The target is a transcriptional regulator of the Rrf2 family, from Acidobacteriota.

Target sequence: MAANTRFAVAVHTLGMLAFGDELNVTSDDVAKSVGTNPVVVRRLLAQLTRQGLVTVKLGAAGGARLTRSPEQITLADIYRALDEGPLFQVPMLGETHECAVGRNVGPVLTGVLLKAEKGLLAELRTVTLADVIGKVMRRMKREGCVRGVPVRTRKKK

The site spans a largely hydrophobic patch (Ala18, Phe19, Ile133, Met137, Met140), charged residues around it, and a loop running from Cys145 to Thr153. The binder is a 67-residue minibinder with two helices joined by a short loop.

Starting binder: SELERQERRFRRYLRRIGRVLHEIHSEGSASVEQARLLDRLLSETIEIYDRIEALRREQAAREGAAQ

Computed backbone of the complex, before any changes:
């Protein structure tokens, strides 16, 4: 069972849009950076557009853009935009199930998990896309901004 | 406002970083000049973001005190 990777991919995607506002960032570019396939990214972009976080610029130079600045997008906004229902699936065995525990544990767990999700949202509301980008940049600076990339020693001029 | 000015500056710098990263990715390597530019842009952009956070804390403190 895969973890909820759609949230992480969404944050990564929106981060790339913040850097590439004028570069016509494609789903292929995002997919390569994330390590997933372009179909996943395209479906995700469509969802984010429906929820008002992304807009598509029409015309020959079309591309996806953020509808708000990175400082105005919280991780809670992103989480809600994915709108995938409960984080945990709880089986509901129904009122006719013969085991009393079996027919009652689902509703109890649902209540507990709704409270947990509310707490998660409260924490995510305190972090913006700009905060994530800022932390990424600090890590890039600390490790060496081109770490793992061949560096050409001959000057182009 | 100062906050809005710094926010526009931040976004401008993000685009510059994005362009350099795109060039490096497309070429499969970085020139020394590109590496130096990226390092400088990262440092400057981090400073801009720190300034933005400070301005927001100042604004929040003034609004809380106005109660």
């Amino acid at each position: 069972m895969a973890a909820n990777t759609r949230f992480a991919v969404a944050v990564h995607t929106l981060g790339m849009l913040a850097f590439g506002d004028e570069l016509n960032v494609t789903s292929d570019d995002v997919a390569k950076s994330v390590g997933t396939n372009p179909v996943v990214v395209r479906r995700l972009l469509a969802q984010l557009t429906r929820q008002g976080l992304v807009t598509v610029k029409l015309g020959a130079a079309g591309g996806a853009r953020l509808t708000r600045s990175p400082e105005q997008i919280t991780l809670a906004d992103i989480y809600r935009a994915l709108d995938e229902g409960p984080l945990f699936q709880v089986p509901m065995l129904g009122e006719t199930h013969e085991c009393a525990v079996g027919r009652n544990v689902g509703p109890v767990l649902t209540g507990v998990l709704l409270k947990a999700e509310k707490g998660l949202l409260a924490e995510l509301r305190t972090v913006t896309l700009a905060d994530v980008i800022g932390k990424v940049m600090r890590r890039m600076k600390r490790e060496g901004c081109v770490r793992g990339v061949p560096v050409r020693t001959r000057k182009k001029k | 406002s100062e906050l809005e000015r710094q926010e526009r500056r931040f976004r401008r710098y993000l685009r510059r970083i994005g362009r350099v990263l795109h060039e490096i990715h497309s070429e499969g390597s970085a020139s020394v000049e590109q590496a130096r530019l990226l390092d400088r842009l990262l440092s400057e952009t981090i400073e801009i973001y720190d300034r933005i956070e400070a301005l927001r804390r100042e604004q929040a403190a003034r609004e809380g005190a106005a109660q």

All structures and binding effects here are computed rather than measured, and may be mistaken. Each mutant of the binder is compared with the parent, the best design so far.

## Mutant 1

Ala30→Glu/Ile46→Phe is predicted to diminish binding greatly. In the parent, Ala30 in the loop touches target Val146 and pairs its backbone with target Pro150 and Arg152, while Ile46 on helix 2 rests against target Met137 and Arg138. Either larger side chain might crowd its site, but the mutant cannot be placed reliably, so the cause stays open.

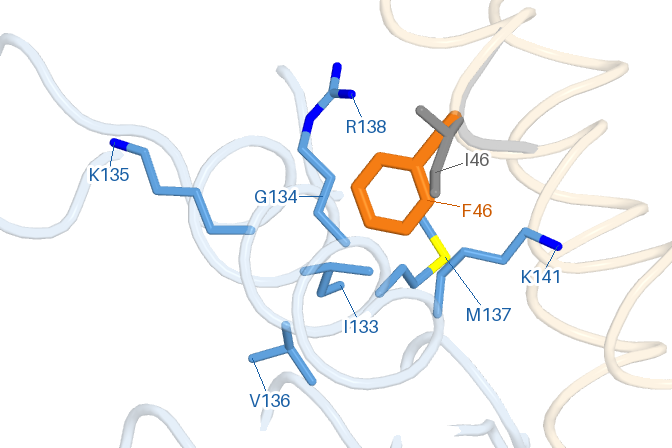
Ile46→Phe laid onto the parent's pose near target Met137 and Arg138, with the old side chain gray, the new one orange and target residues blue. Throughout, dashed lines are the polar contacts of just the one model drawn; the text follows the consensus of the predictions, so the two can differ.

## Mutant 2

Leu42→Phe/Glu53→Tyr is expected to leave binding about the same. On helix 2, Phe42 meets target Met137, Met140 and Cys145 just as leucine does, suggesting that flexible methionines can accommodate a ring. Tyr53 removes a negative charge near target Asp131 but finds no lasting partner. The parent is kept.

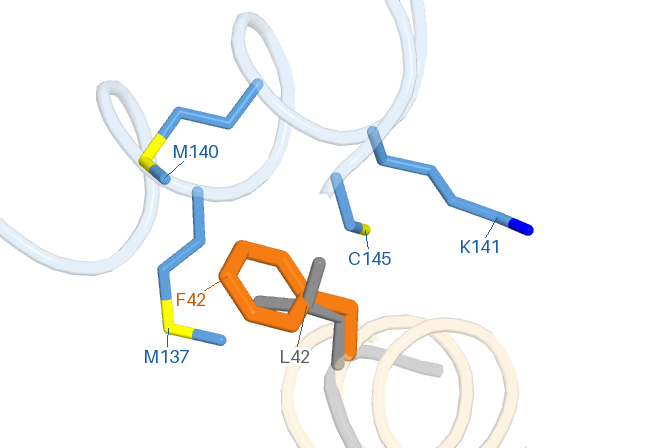
Leu42→Phe beside target Met137, Met140 and Cys145.

## Mutant 3

Little change in binding is predicted for Ser29→Glu/Gln34→Asp. In the loop, Glu29 replaces serine's hydrogen bonds to target Arg152 with a salt bridge. On helix 2, the shorter Asp34 gives up glutamine's hydrogen bond to the same arginine. Gain and loss may cancel, and the parent stays.

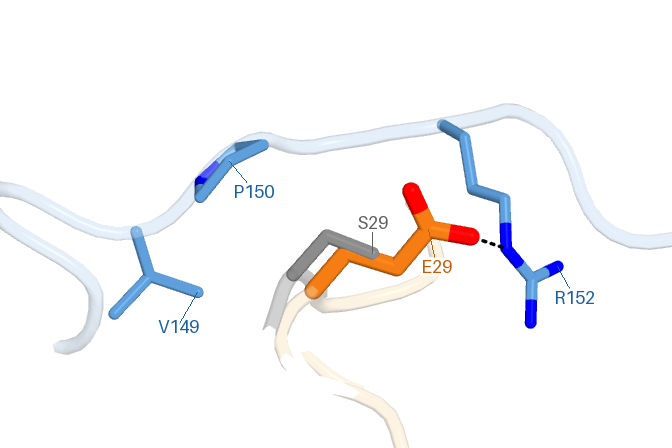
Ser29→Glu with target Val149, Pro150 and Arg152.

## Mutant 4

Leu14→Phe/Glu53→Tyr is expected to hurt badly, and the mutant has no dependable placement. In the parent, Leu14 on helix 1 nestles among target Ala18, Phe19, Ile133 and Met137. Since Tyr53 is tolerated in mutant 2, suspicion falls on Phe14, whose rigid ring is probably too bulky for this pocket.

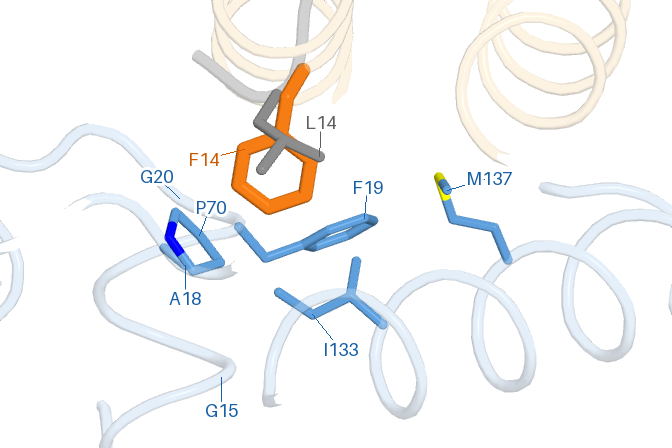
Leu14→Phe among target Ala18, Phe19, Ile133 and Met137.

## Mutant 5

Ala30→Leu/Arg56→Asn is predicted to diminish binding. Leu30 keeps the backbone hydrogen bond to target Pro150 but loses the one to Arg152, along with the contact with Val146. Binder Glu27 also loses its salt bridge to target Arg152, as though the larger side chain displaces the loop. Late in helix 2, Asn56 no longer reaches target Glu71, which may contribute.

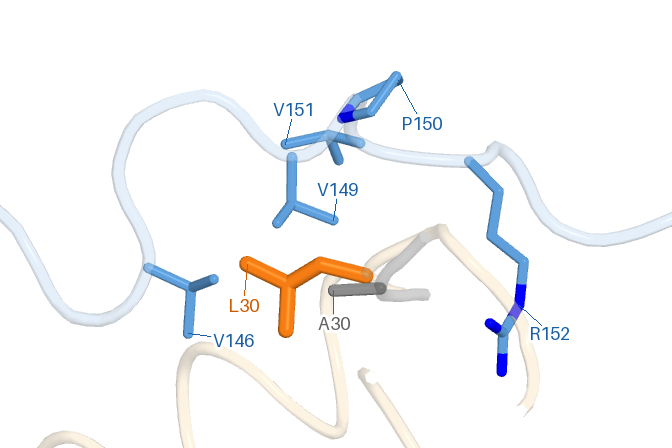
Ala30→Leu beside target Val146, Pro150 and Arg152.

## Mutant 6

With Asp39→Glu/Ile46→Met, binding is expected to hold steady. Glu39 on helix 2 preserves aspartate's salt bridge to target Lys141. Met46 retains isoleucine's contacts with target Met137 and Arg138 and extends to Lys141. Both mutations conserve the original chemistry, and the parent is retained.

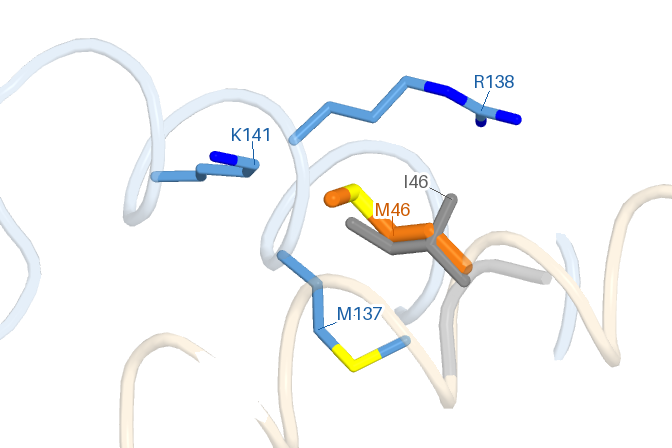
Ile46→Met against target Met137, Arg138 and Lys141.

## Mutant 7

Asp39→Met/Tyr49→Arg is predicted to diminish binding sharply. No trustworthy complex emerges, so only the parent's contacts offer clues. Methionine cannot replace the salt bridge from Asp39 to target Lys141. Tyr49 on helix 2 lies against target Ala130 and hydrogen-bonds to Asp131; an arginine there could pair with that aspartate, but might be repelled by target Arg138.

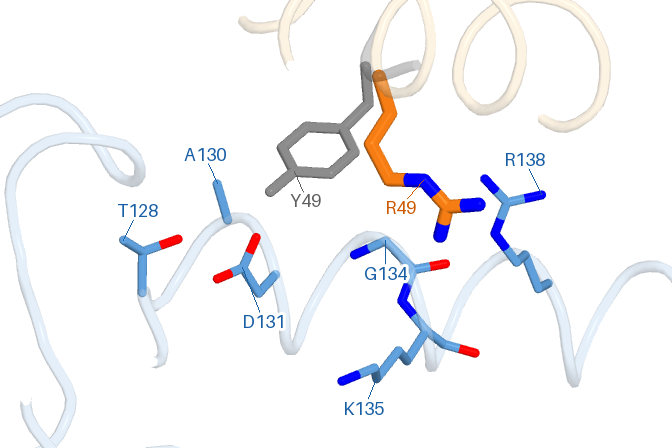
Tyr49→Arg laid onto the parent's pose near target Ala130, Asp131 and Arg138.

## Mutant 8

Leu14→Gln/Arg15→His is expected to hurt. Gln14 hydrogen-bonds to the backbone of target Ala18 but loses leucine's contacts with Ile133 and Met137. Its neighbour His15 still touches target Asp21 but no longer Glu22. A new hydrogen bond seems poor compensation for less hydrophobic packing and a lost positive charge beside an acidic loop.

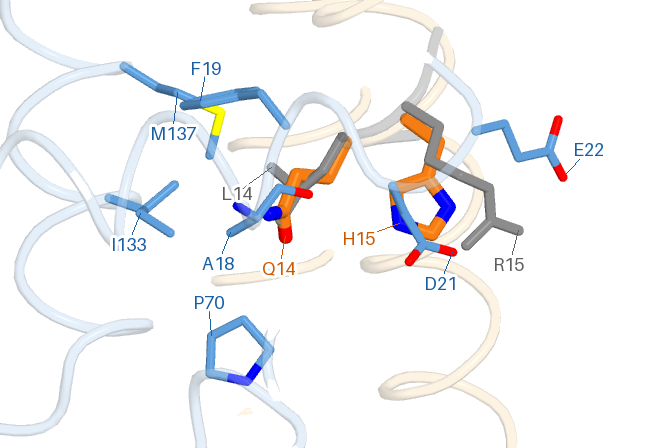
Leu14→Gln/Arg15→His near target Ala18, Phe19, Asp21 and Glu22.

## Mutant 9

Glu27→Ile/Ile46→Leu is predicted to boost binding. Ile27, at the end of helix 1, gives up a salt bridge to target Arg152 and only grazes it. Leu46 adds target Gly134 to isoleucine's contacts with Met137 and Arg138. Elsewhere, binder Phe10 meets target Met137, and binder Val32 meets target Thr153. Leucine may seat the helix better, though neither mutation is tested alone. This mutant becomes the parent.

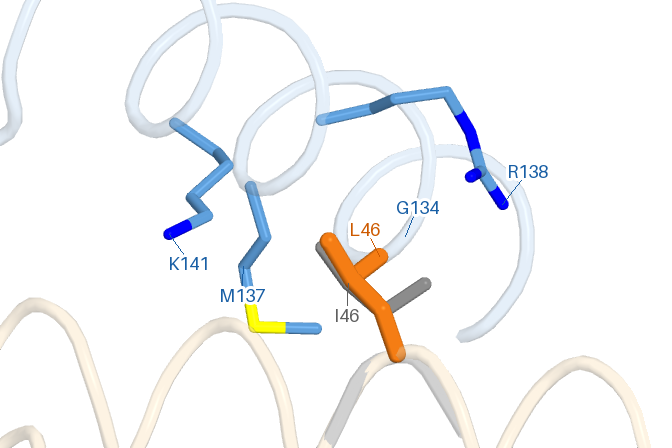
Ile46→Leu against target Gly134, Met137 and Arg138.

## Mutant 10

Ile24→Glu/Ala35→Gly is expected to hurt considerably. Ile24 on helix 1 brushes target Val146 and Val149, and Ala35 on helix 2 sits against Val146; neither replacement keeps a stable contact. Binder Ser29 also loses its hydrogen bonds to target Arg152. A charge beside the valines and a helix-weakening glycine plausibly loosen this end of the binder.

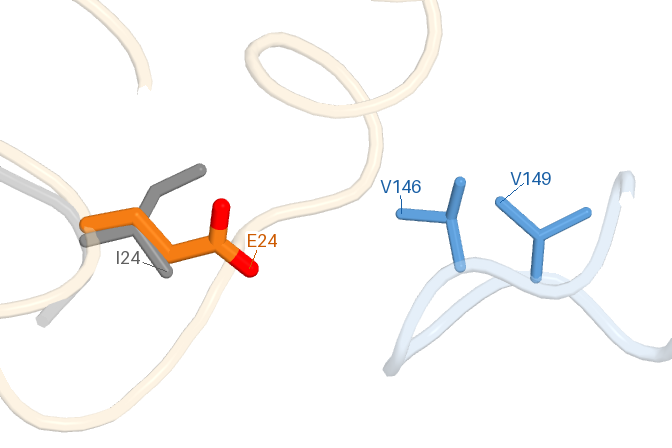
Ile24→Glu near target Val146 and Val149.

## Mutant 11

Glu7→Met/Leu14→Asn is predicted to diminish binding substantially. Early in helix 1, Met7 stays against target Glu71 and removes a pairing of negative charges, which in itself looks favorable. Asn14, however, keeps only target Phe19, losing Ile133 and Met137. As with glutamine, a polar side chain appears to fill this pocket poorly.

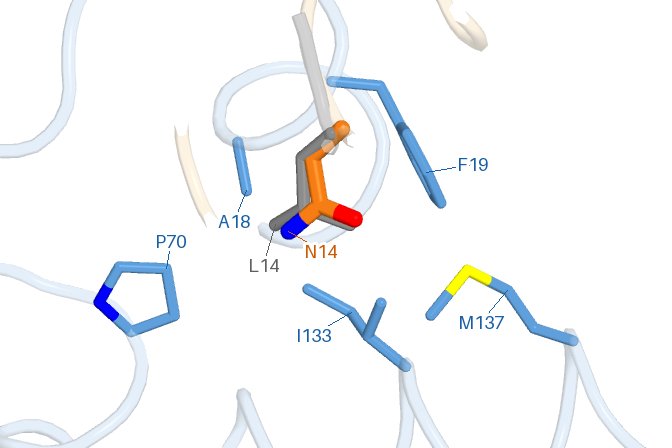
Leu14→Asn with target Phe19, Ile133 and Met137.

## Mutant 12

Gly28→Phe/Ala35→Ile is expected to hurt a great deal. Phe28 in the loop, like glycine, only skims target Val149 and Pro150. Ile35 adds target Val151 to alanine's contact with Val146, yet binder Ser29 and Val32 lose backbone hydrogen bonds to target Arg152. Added bulk may pry the chains apart, or the turn may need glycine's flexibility.

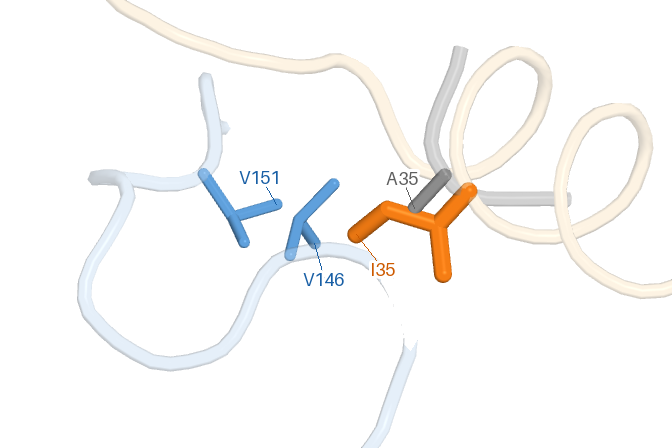
Ala35→Ile beside target Val146 and Val151.

## Mutant 13

Glu7→Tyr/Ser29→Glu is predicted to boost binding. Tyr7 lies against target Glu71 without glutamate's repulsion, and Glu29 trades serine's hydrogen bonds for a salt bridge to target Arg152. Binder Tyr49 also gains a hydrogen bond to the backbone of target Asp131. Better charge matching at both ends is a plausible explanation, although Glu29 brings no net gain in mutant 3. Both mutations pass into the new parent.

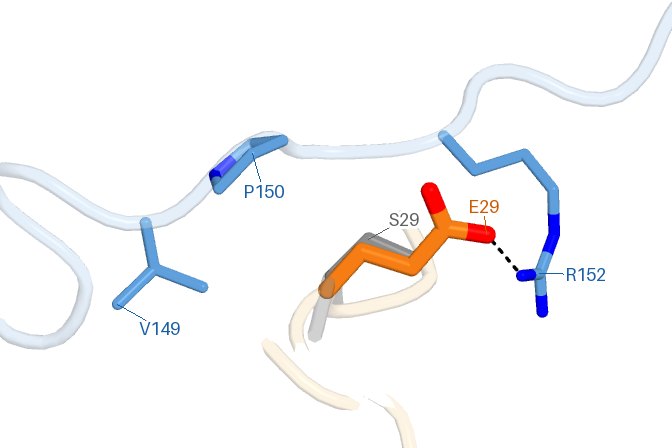
Ser29→Glu next to target Pro150 and Arg152.

## Mutant 14

Glu29→Ser/Tyr49→His is expected to make little difference. Ser29 restores hydrogen bonds to target Arg152 in place of the salt bridge, and binder Gln34 bonds to that arginine again. His49 touches only target Gly134, losing tyrosine's hydrogen bonds to Asp131. The contacts do not explain why that loss costs so little. The parent stands.

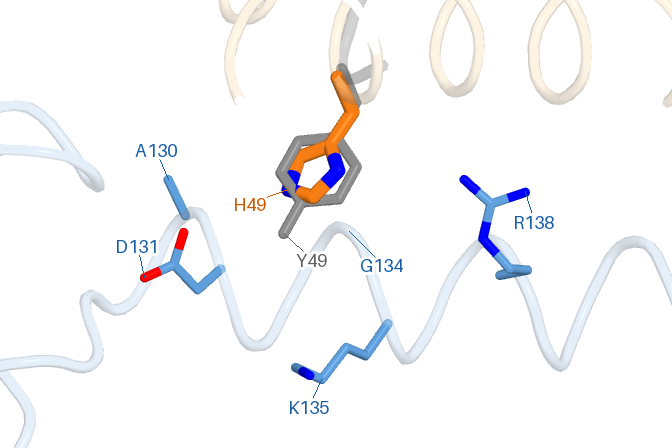
Tyr49→His near target Asp131, Gly134 and Arg138.

## Mutant 15

For His25→Lys/Gly28→Tyr, the prediction is greatly diminished binding, with no reliable arrangement of the two chains. In the parent, His25 on helix 1 rests against target Lys32, so a lysine would bring positive charges together. Tyr28 again puts a ring in place of the loop's glycine. Either could be responsible.

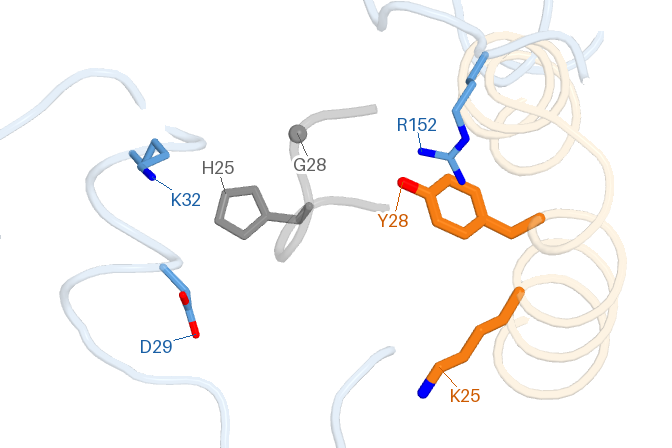
His25→Lys/Gly28→Tyr laid onto the parent's pose near target Asp29, Lys32 and Arg152.

## Mutant 16

Ile27→Glu/Val32→Thr is predicted to leave binding essentially unchanged. Glu27 only grazes target Arg152, without recovering its original salt bridge. Thr32, early in helix 2, keeps the backbone pairing with that arginine and adds a hydrogen bond to its backbone, but loses valine's contact with target Thr153. This hints that Leu46 matters more than Ile27 in mutant 9. The parent is unchanged.

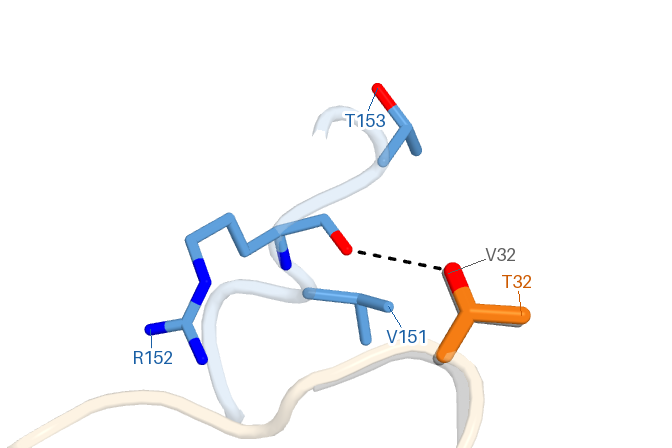
Val32→Thr beside target Val151, Arg152 and Thr153.

## Mutant 17

Arg11→Ile/Glu29→Lys is expected to hurt severely. On helix 1, Arg11 hydrogen-bonds to target Ser69 and forms a salt bridge with Glu71, whereas isoleucine only touches Pro70. Lys29 replaces the salt bridge to target Arg152 with a like charge, and binder Val32 loses its backbone pairing there. Charge matching suffers at both sites, so the blame cannot be divided.

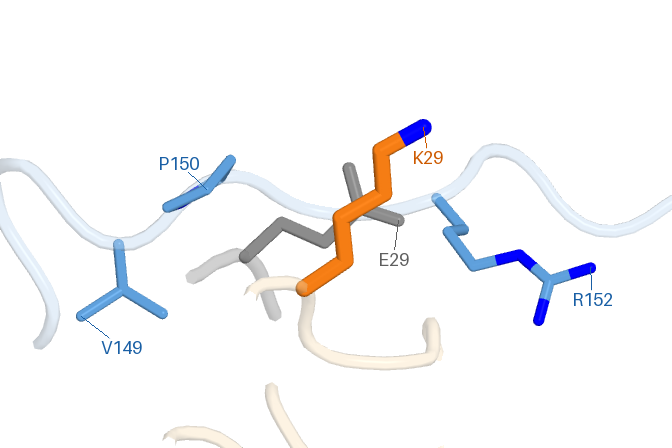
Glu29→Lys near target Pro150 and Arg152.

## Mutant 18

Tyr7→Glu/Tyr49→His is predicted to diminish binding. Glu7 puts a negative charge back beside target Glu71, and binder Arg11 loses its hydrogen bond to target Ser69. His49 here bonds to the side chain of target Asp131 but lacks tyrosine's contacts with Gly134 and Arg138. Because His49 is tolerated in mutant 14, the restored repulsion is the likelier cause.

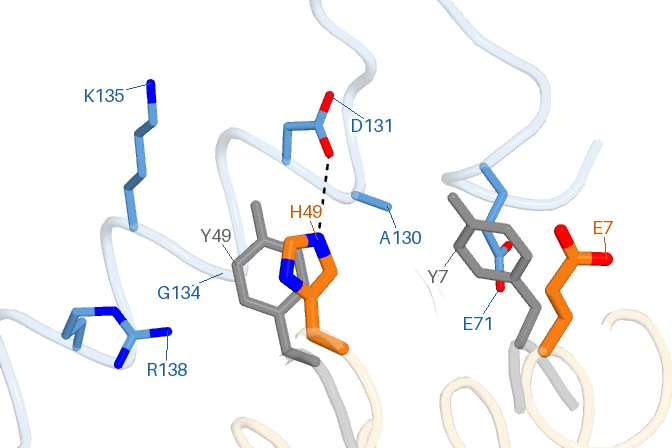
Tyr7→Glu/Tyr49→His with target Glu71, Ala130 and Asp131.

## The final design

The best design is mutant 13, which carries Glu7→Tyr/Glu27→Ile/Ser29→Glu/Ile46→Leu relative to the start. It is predicted to bind far better than the starting binder, and its interface is modelled with confidence.

Final binder: SELERQYRRFRRYLRRIGRVLHEIHSIGEASVEQARLLDRLLSETLEIYDRIEALRREQAAREGAAQ

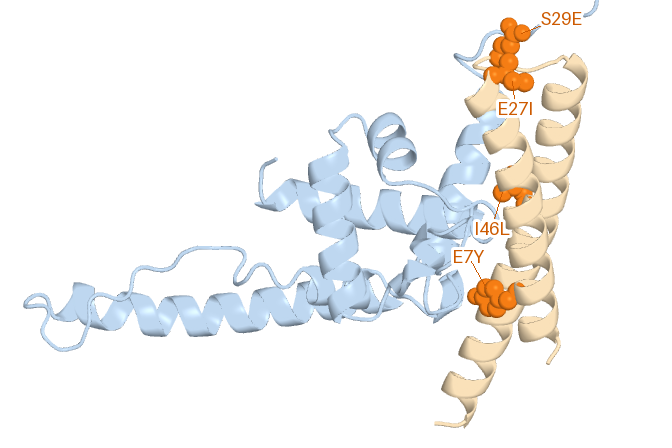
The final complex, with the target pale blue, the binder pale orange and the side chains that differ from the start as orange spheres.

## What the target wants

Since the mutations come in pairs, preferences at single positions are inferences. The predictions favor a hydrophobic centre built around target Met137. Binder position 14 suits leucine, with aromatic and polar replacements appearing only in poorer designs. Position 42 accepts leucine or phenylalanine, and position 46 does best with leucine, with isoleucine and methionine also workable.

Around that centre, the predictions favor matched charges: Arg11 and an uncharged Tyr7 by target Glu71, Arg15 by target Asp21 and Glu22, an acidic residue at 39 for target Lys141, and glutamate or serine at 29 for target Arg152. Tyr49 hydrogen-bonds to target Asp131, although histidine can be tolerated there.

Along the target's loop, the predictions favor preserving the backbone hydrogen bonds from binder positions 30 and 32 to target Pro150 and Arg152, with Gly28, Ala30 and Ala35 kept small and Ile24 hydrophobic. They argue against bulk around this turn, glycine at 35, polar groups in the central pocket, and like charges facing target Glu71, Lys32 or Arg152.